Shaping a nanobody against a RES domain protein

A tyrosine on one of the target's helices is the landmark of this site, with a ring that offers a surface for packing and a hydroxyl that can form hydrogen bonds. The target is a RES domain-containing protein from Verrucomicrobiota, possibly just one domain of it, and our binder is a nanobody. All the structures and binding effects we discuss are computed predictions, and none is a laboratory measurement.

Here is the target: MISAWRIVQSHWAERAFDGEGARLYGGRWNPVGSPVVYLADTRALAALETLVHAEGSLRHVRYVRYEVSFAKQLVETADLSGVAEVMKGCMVSPRTQAVGTAWLARGSQPVLEVRSAIIPEEPNYLLNPRHPRFDRIKIGKAEPFAFDPRLK

And here is the starting nanobody: QVQLQESGGGLVQAGGSLRLSCAASGTIFSDNVMGWYRQAPGKEREFVAAIRSDGRTVYADSVKGRFTISRDNAKNTVYLQMNSLKPEDTAVYYCAVFRRVSSFGDIEEYWGQGTQVTVSS

Computed backbone of the complex, before any changes:
Amino acid sequence: MISAWRIVQSHWAERAFDGEGARLYGGRWNPVGSPVVYLADTRALAALETLVHAEGSLRHVRYVRYEVSFAKQLVETADLSGVAEVMKGCMVSPRTQAVGTAWLARGSQPVLEVRSAIIPEEPNYLLNPRHPRFDRIKIGKAEPFAFDPRLK
Amino acid sequence: QVQLQESGGGLVQAGGSLRLSCAASGTIFSDNVMGWYRQAPGKEREFVAAIRSDGRTVYADSVKGRFTISRDNAKNTVYLQMNSLKPEDTAVYYCAVFRRVSSFGDIEEYWGQGTQVTVSS
Repeated sequence: MISAWRIVQSHWAERAFDGEGARLYGGRWNPVGSPVVYLADTRALAALETLVHAEGSLRHVRYVRYEVSFAKQLVETADLSGVAEVMKGCMVSPRTQAVGTAWLARGSQPVLEVRSAIIPEEPNYLLNPRHPRFDRIKIGKAEPFAFDPRLK
Repeated sequence: QVQLQESGGGLVQAGGSLRLSCAASGTIFSDNVMGWYRQAPGKEREFVAAIRSDGRTVYADSVKGRFTISRDNAKNTVYLQMNSLKPEDTAVYYCAVFRRVSSFGDIEEYWGQGTQVTVSS
């Protein structure tokens, strides 16, 4: 069993796993149009991923945190050999999005292991919310989460 | 705060066309997505189409080829041209504006009050 983590603002708790934001905006590993849910390997990495896009004070934002668990057999490991340089940049690259597109097209596994662009030595995970085996993924209870008040 | 006002709904015969408009006012973020969702009686609200501030679009499969979304960034207005309308398109159509709030695809969302589209057979 692998544990991964997702932090969202409290008012999205009911939508934390529908992939709508990634579908609307695209993400590092998915093009516009593909619903995908992003997870971090650790609680600390999930918090860091949230912080890099925070534009205002964290003191007035309420978050919830989810533990997400899944069997290793549900995970496909991305081939990152062709994207090592571009996956670390601040800019989203079509080359990393193509990795996610290929995974979605194969449809073999509901989870894809990729790397964090922020801490490249650590994995992030993508969930395909439309995969037939998505129901094998355990989504824990929403737990209140707050950043340390010394941040921002 | 963002305020949204939809217009352009109405009654139309199957095969006909309508053009919906939605003007956004208030605090408008430069990197946003504008879109349309719809809700038929007794059904959940469903995605129709969205357009990002850079012009990239996404459509629900049920409307591809029939509906066209566009936007005027100077007016903060999104449009939905609906052609070849079917009775199944009958719903309240809601305008929405989204703002990205995390690298993991989390969003803030703002909704209009909706406009009725009725397609008779």

Numbering runs sequentially along each chain and follows no antibody scheme. Our tyrosine is target Tyr25, and all three binding loops, the CDRs, reach it. The long CDR3 also stretches toward target Arg6, Tyr38 and Glu49. Each step is made on the best design so far and compared with it.

We begin in CDR3, with proline in place of Val101, and predicted binding is greatly reduced. The valine only grazes target Gln9 and His53, yet the variant cannot be placed reliably on the target. Proline restricts the backbone and has no amide hydrogen, so it may disturb the loop's shape. Valine stays.

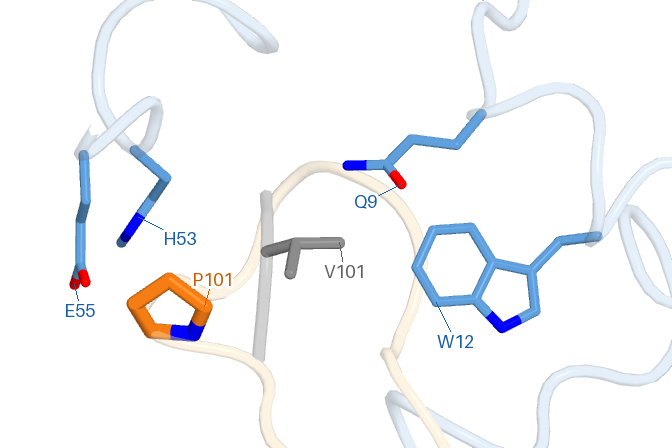
Proline (orange) in place of binder Val101 (gray), overlaid on the earlier pose, with target Gln9, Trp12, His53 and Glu55 in blue. These views use one predicted model apiece and draw its polar contacts as dashes; the description keeps to bonds found in a majority of the models.

Next come leucine in place of Phe104 and arginine in place of Glu109, both in CDR3. The pair ranks worse and is dropped. The phenylalanine lies against target Tyr38, Leu39 and Ala40, and the glutamate forms a salt bridge with target Arg15. The variant has no dependable pose. Lost packing or charge repulsion could be responsible, but we cannot separate them.

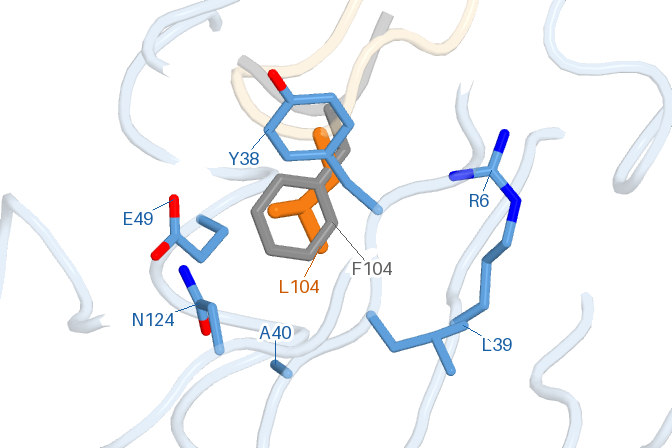
Leucine in place of binder Phe104, with target Arg6, Tyr38, Leu39 and Glu49.

With serine in place of Asp106 in CDR3, the nanobody is predicted to bind more weakly. Aspartate forms a salt bridge with target Arg6 and rests against Val8, whereas the neutral serine hardly reaches either. A new contact between binder Val101 and target Leu58 apparently does not compensate.

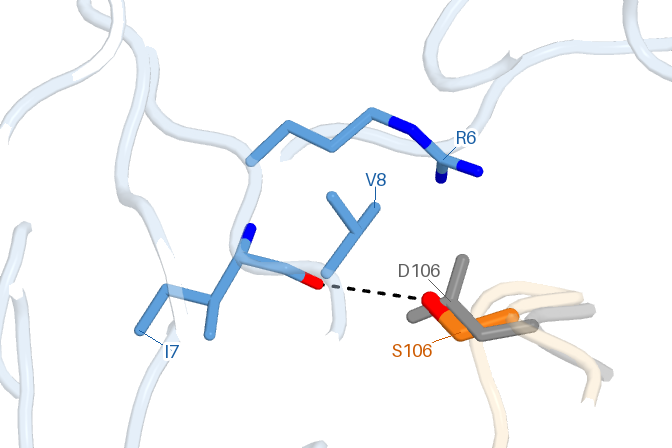
Serine in place of binder Asp106, with target Arg6, Ile7 and Val8.

Glycine in place of Ser102, in the same loop, is predicted to be deleterious. Either residue merely brushes target His53, but elsewhere binder Arg52 stops leaning on target Tyr25. The local contacts explain little, though glycine may loosen the loop.

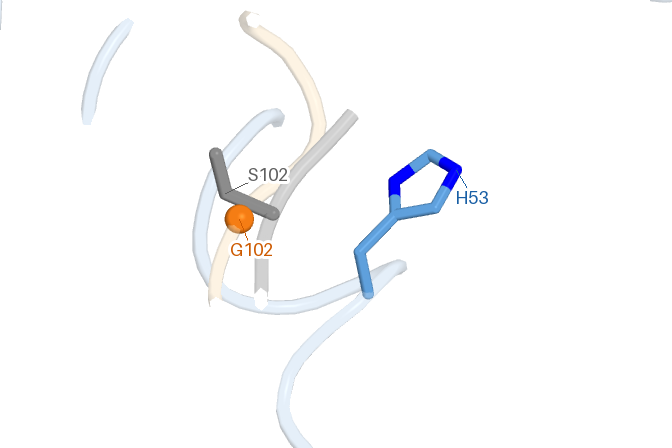
Glycine in place of binder Ser102, with target His53.

Now to CDR1, where isoleucine in place of Val33 ranks far worse. Valine nestles against target Leu24 and Tyr25, and with isoleucine no trustworthy arrangement emerges. The difference is a single methylene group, which suggests there is very little spare room here.

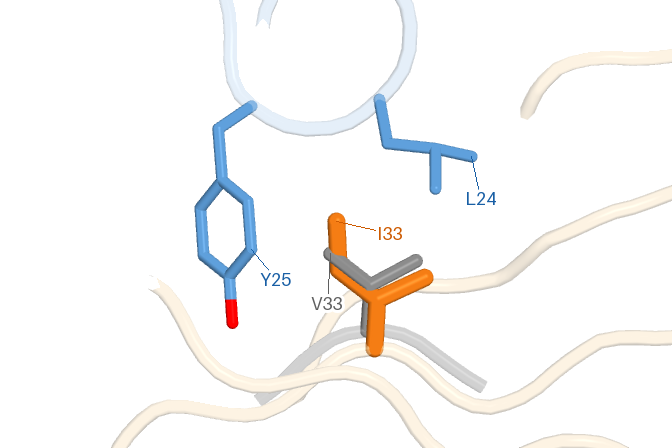
Isoleucine in place of binder Val33, with target Leu24 and Tyr25.

Nearby in CDR1, serine in place of Asp31 reduces predicted binding. The aspartate hydrogen-bonds to target Tyr25 through its backbone, which serine could also do, yet the variant's placement is uncertain. The contacts do not account for this result, and we still hold the starting design.

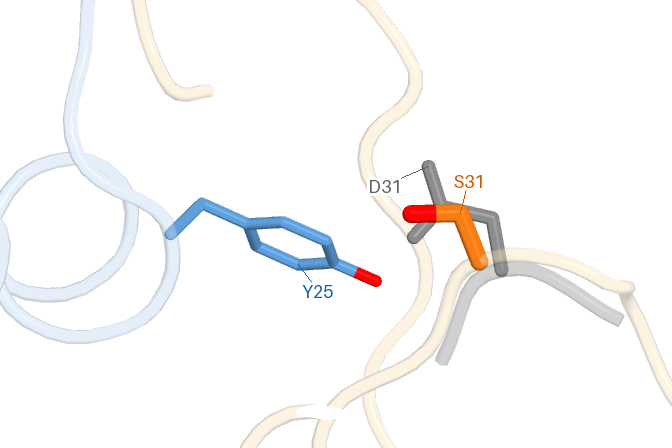
Serine in place of binder Asp31, with target Tyr25.

Back in CDR3, leucine in place of Arg100 improves predicted binding. Leucine preserves the backbone hydrogen bond and packing with target Tyr25, and also meets target His53. Binder Ser103 gains a backbone-to-backbone hydrogen bond with target Glu49. A compact hydrophobic side chain plausibly suits the tyrosine and histidine rings better than a long charged one. We carry Leu100 forward.

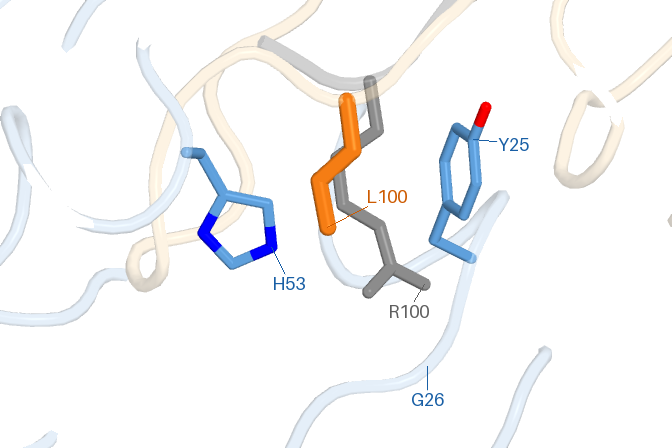
Leucine in place of binder Arg100, with target Tyr25, Gly26 and His53.

With asparagine in place of that Leu100, the design is predicted to bind worse. The contacts with target Tyr25 survive, but the packing against His53 goes, as do the new backbone bond to Glu49 and the contact between binder Val58 and target Val32. Asparagine is close to leucine in size but polar, so hydrophobic character seems to matter. Leucine stays.

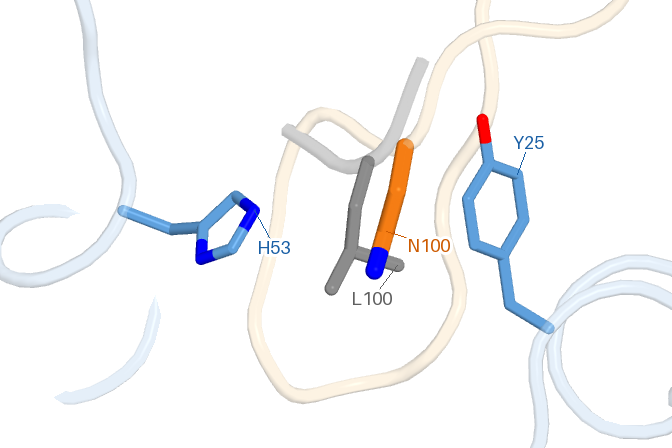
Asparagine in place of binder Leu100, with target Tyr25 and His53.

The following step combines tyrosine in place of Val33 in CDR1 with histidine in place of Val101 in CDR3. Predicted binding is sharply reduced. Val33 had fitted against target Leu24 and Tyr25 while Val101 made only glancing contact, and now the complex cannot be modelled with confidence. Crowding at position 33 would agree with the isoleucine result, but either replacement could be responsible.

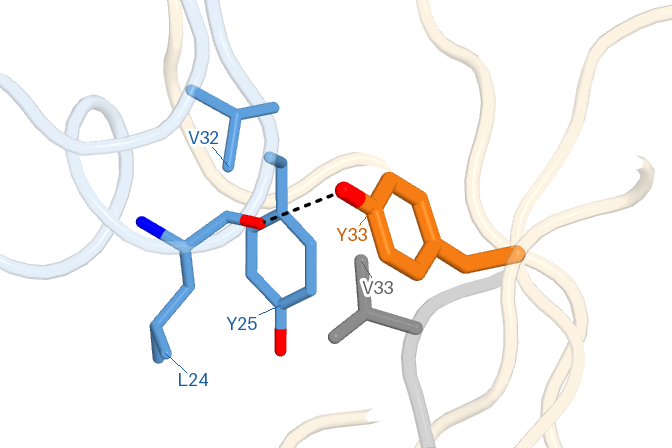
Tyrosine in place of binder Val33, with target Leu24, Tyr25 and Val32.

Aspartate in place of Ser102 in CDR3 ranks worse. Neither side chain engages the target much, but the neighbours shift. Binder Ser103 takes over from Leu100 in packing against target His53, and backbone hydrogen bonds to target Glu49 and Arg6 disappear. As with glycine, the effect may pass through the loop's shape, and serine remains.

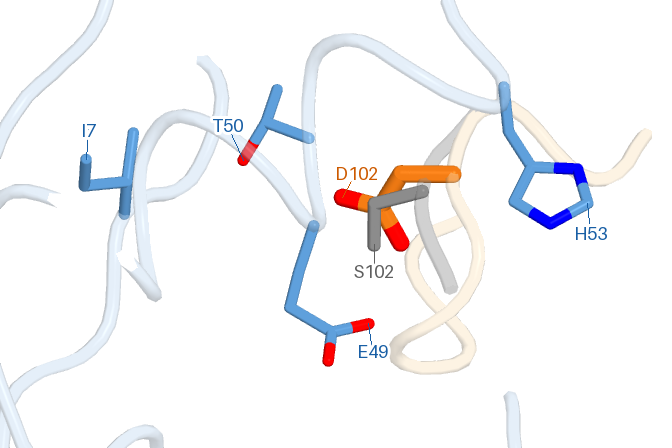
Aspartate in place of binder Ser102, with target Ile7, Glu49, Thr50 and His53.

Leucine in place of Asp106 in CDR3 is predicted to be deleterious. It maintains contact with target Val8 but cannot form the salt bridge to Arg6, and binder Ser103 loses its backbone-to-backbone bond with target Glu49. Together with the serine result, this points to a preference for negative charge at position 106.

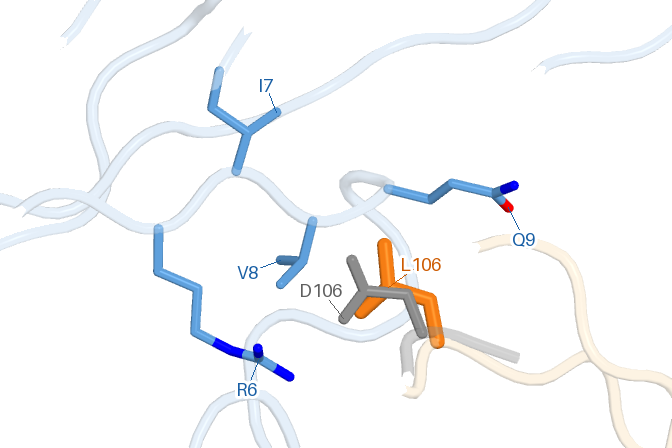
Leucine in place of binder Asp106, with target Arg6, Ile7, Val8 and Gln9.

Next door, with methionine in place of Gly105, the nanobody is predicted to bind more tightly. Glycine scarcely reaches target Gly21 and Ala22. Methionine settles against both and extends to target Gly27 and Tyr38, so its flexible, nonpolar chain probably fills space that was empty. Met105 joins Leu100 in the best design so far.

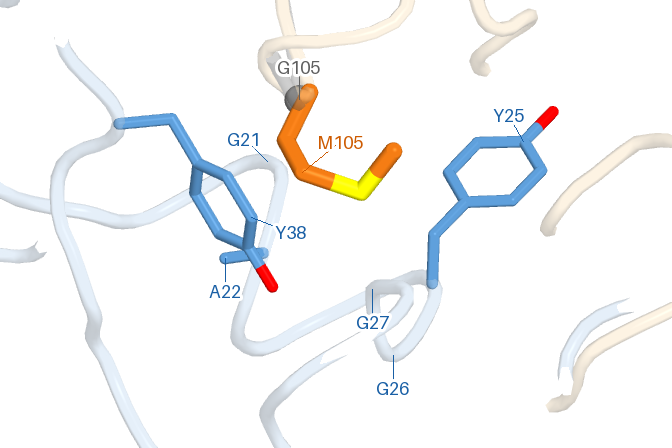
Methionine in place of binder Gly105, with target Gly21, Ala22, Gly27 and Tyr38.

Leucine in place of Ser103, also in CDR3, leaves predicted binding essentially unchanged. Serine hydrogen-bonds with target Glu49 and His53. Of those bonds leucine retains only the backbone link to Glu49, but it adds nonpolar contact with target Val52 and Ile118. The trade appears even, and we keep serine.

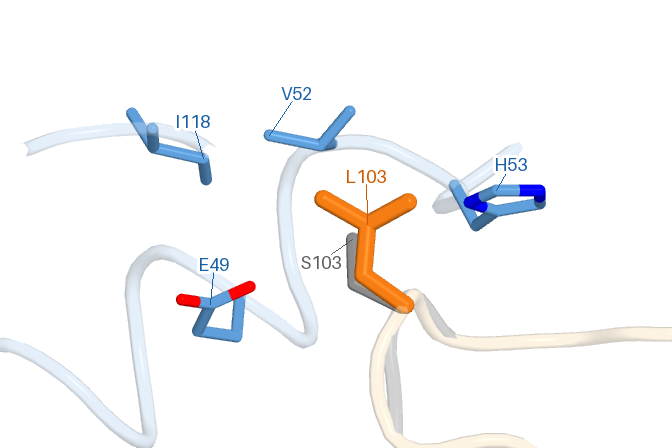
Leucine in place of binder Ser103, with target Glu49, Val52, His53 and Ile118.

Now take proline in place of Ser102 together with alanine in place of Ile107. This CDR3 variant is predicted to bind far worse. Serine had little direct contact, whereas isoleucine lay against target Trp12, Gly21 and Tyr25, and the variant finds no reliable position. Proline may distort the loop, alanine may leave a hydrophobic gap, or both. Neither is kept.

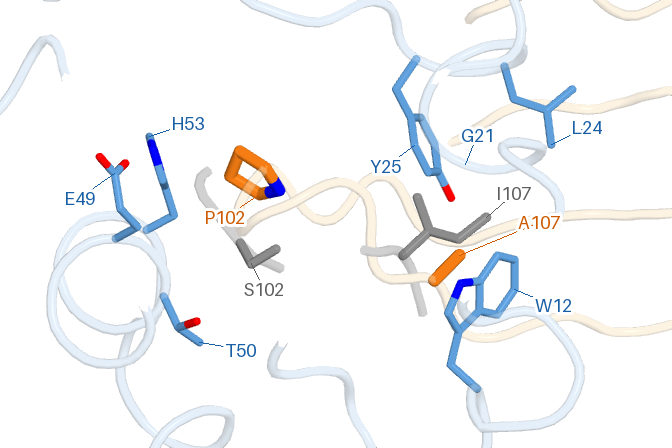
Proline in place of binder Ser102 and alanine in place of Ile107, with target Trp12, Gly21, Tyr25 and His53.

Over in CDR2, tyrosine in place of Arg56 ranks far worse. Both residues rest against target Val32, but binder Arg52 shifts its packing from target Tyr25 to Val32. The ring may disturb that neighbour, although so modest a rearrangement does not fully explain so large a drop.

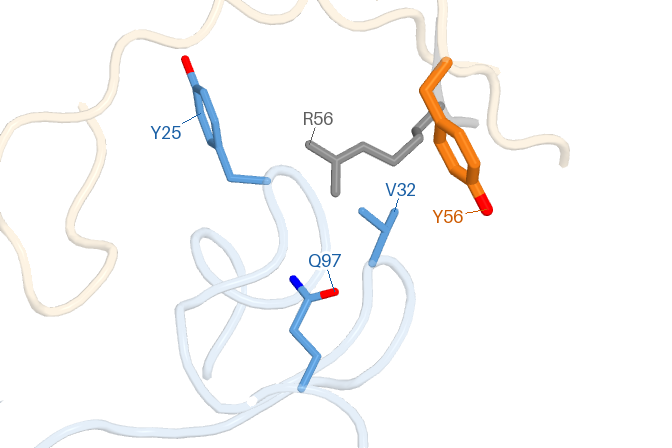
Tyrosine in place of binder Arg56, with target Tyr25, Val32 and Gln97.

Returning to CDR3, we have tyrosine in place of Phe104, and predicted binding is reduced. The ring retains most of its contacts, reaches target Ala46, and now hydrogen-bonds to target Asn124. An added hydrogen bond need not be a net gain: perhaps fitting a hydroxyl here costs more than the bond returns.

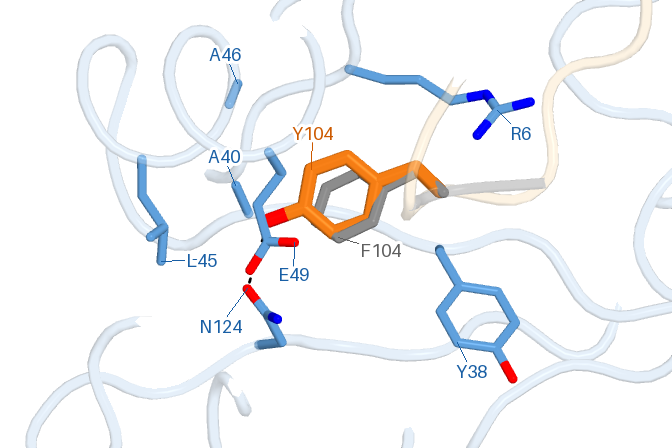
Tyrosine in place of binder Phe104, with target Tyr38, Ala46, Glu49 and Asn124.

Methionine in place of the same Phe104 is predicted to be beneficial. It keeps the backbone hydrogen bond to target Arg6 and the contact with Tyr38, while its other packing moves to Arg6, Ile7 and Ala46. Binder Ile107 also recovers a backbone hydrogen bond to target Trp12. A flexible nonpolar chain may adapt to this pocket better than a rigid ring. We carry Met104 forward.

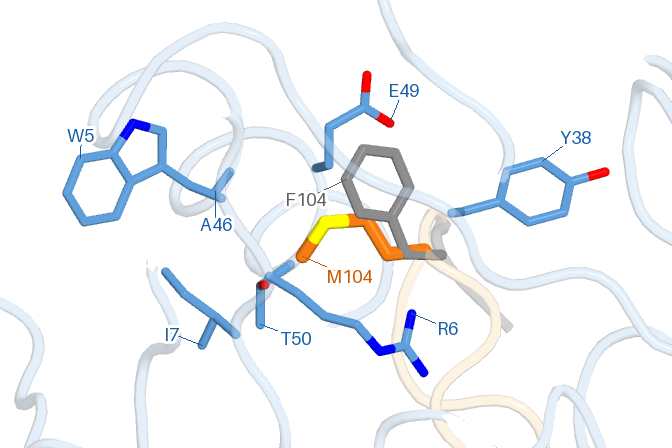
Methionine in place of binder Phe104, with target Arg6, Ile7, Tyr38 and Ala46.

In CDR2, isoleucine in place of Arg56 comes with leucine in place of Val58, and the pair ranks better. Isoleucine maintains the contact with target Val32. Leucine, like the valine before it, covers target Val32 and Gly33, and it also reaches Arg23. Binder Ile107 loses its bond to target Trp12. Broader nonpolar contact may explain the gain, but neither replacement can be credited alone. Both are kept.

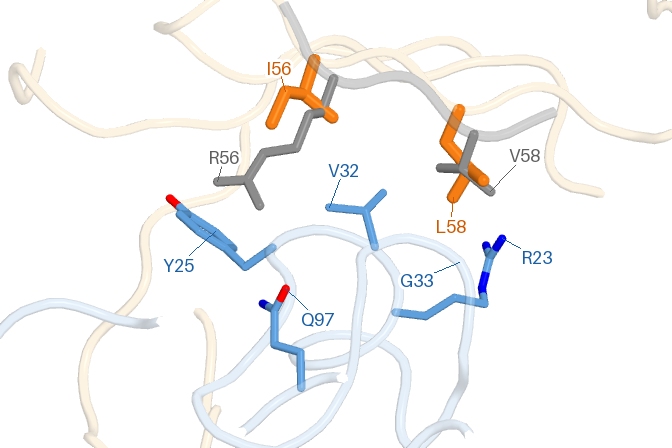
Isoleucine in place of binder Arg56 and leucine in place of Val58, with target Arg23, Val32 and Gly33.

That gives us the best design overall, carrying Ile56, Leu58, Leu100, Met104 and Met105. It is predicted to bind far better than the start, and its interface is modelled with confidence.

Its sequence is: QVQLQESGGGLVQAGGSLRLSCAASGTIFSDNVMGWYRQAPGKEREFVAAIRSDGITLYADSVKGRFTISRDNAKNTVYLQMNSLKPEDTAVYYCAVFRLVSSMMDIEEYWGQGTQVTVSS

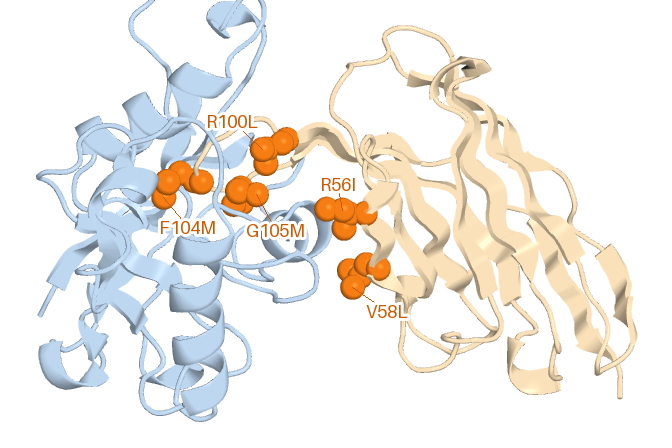
The whole final complex, with the target pale blue, the binder pale orange, and side chains that differ from the start as orange spheres.

So what does this target want? The predictions favor a binder that surrounds target Tyr25, with backbone hydrogen bonds from Asp31, Phe98 and Leu100 and packing from Val33, Arg52, Leu100 and Ile107. They favor nonpolar side chains in CDR3: leucine at 100 beside target His53, and methionines at 104 and 105 around target Tyr38. In CDR2 they favor isoleucine at 56 and leucine at 58, taken as a pair, over target Val32. Binder position 103 accepts either serine or leucine.

Polar contacts complete the modelled interface, pairing binder Tyr37, Arg99 and Glu109 with target Glu20, Glu55 and Arg15, respectively. Aspartate is preferred to serine or leucine at binder position 106, although in the final model it bonds to the backbone of target Gln9 and no longer bridges to Arg6.

On the binder, the predictions argue against enlarging Val33, putting serine at 31, asparagine at 100 or tyrosine at 56 or 104, and introducing proline at 101 or glycine or aspartate at 102, where even residues with little target contact appear to matter.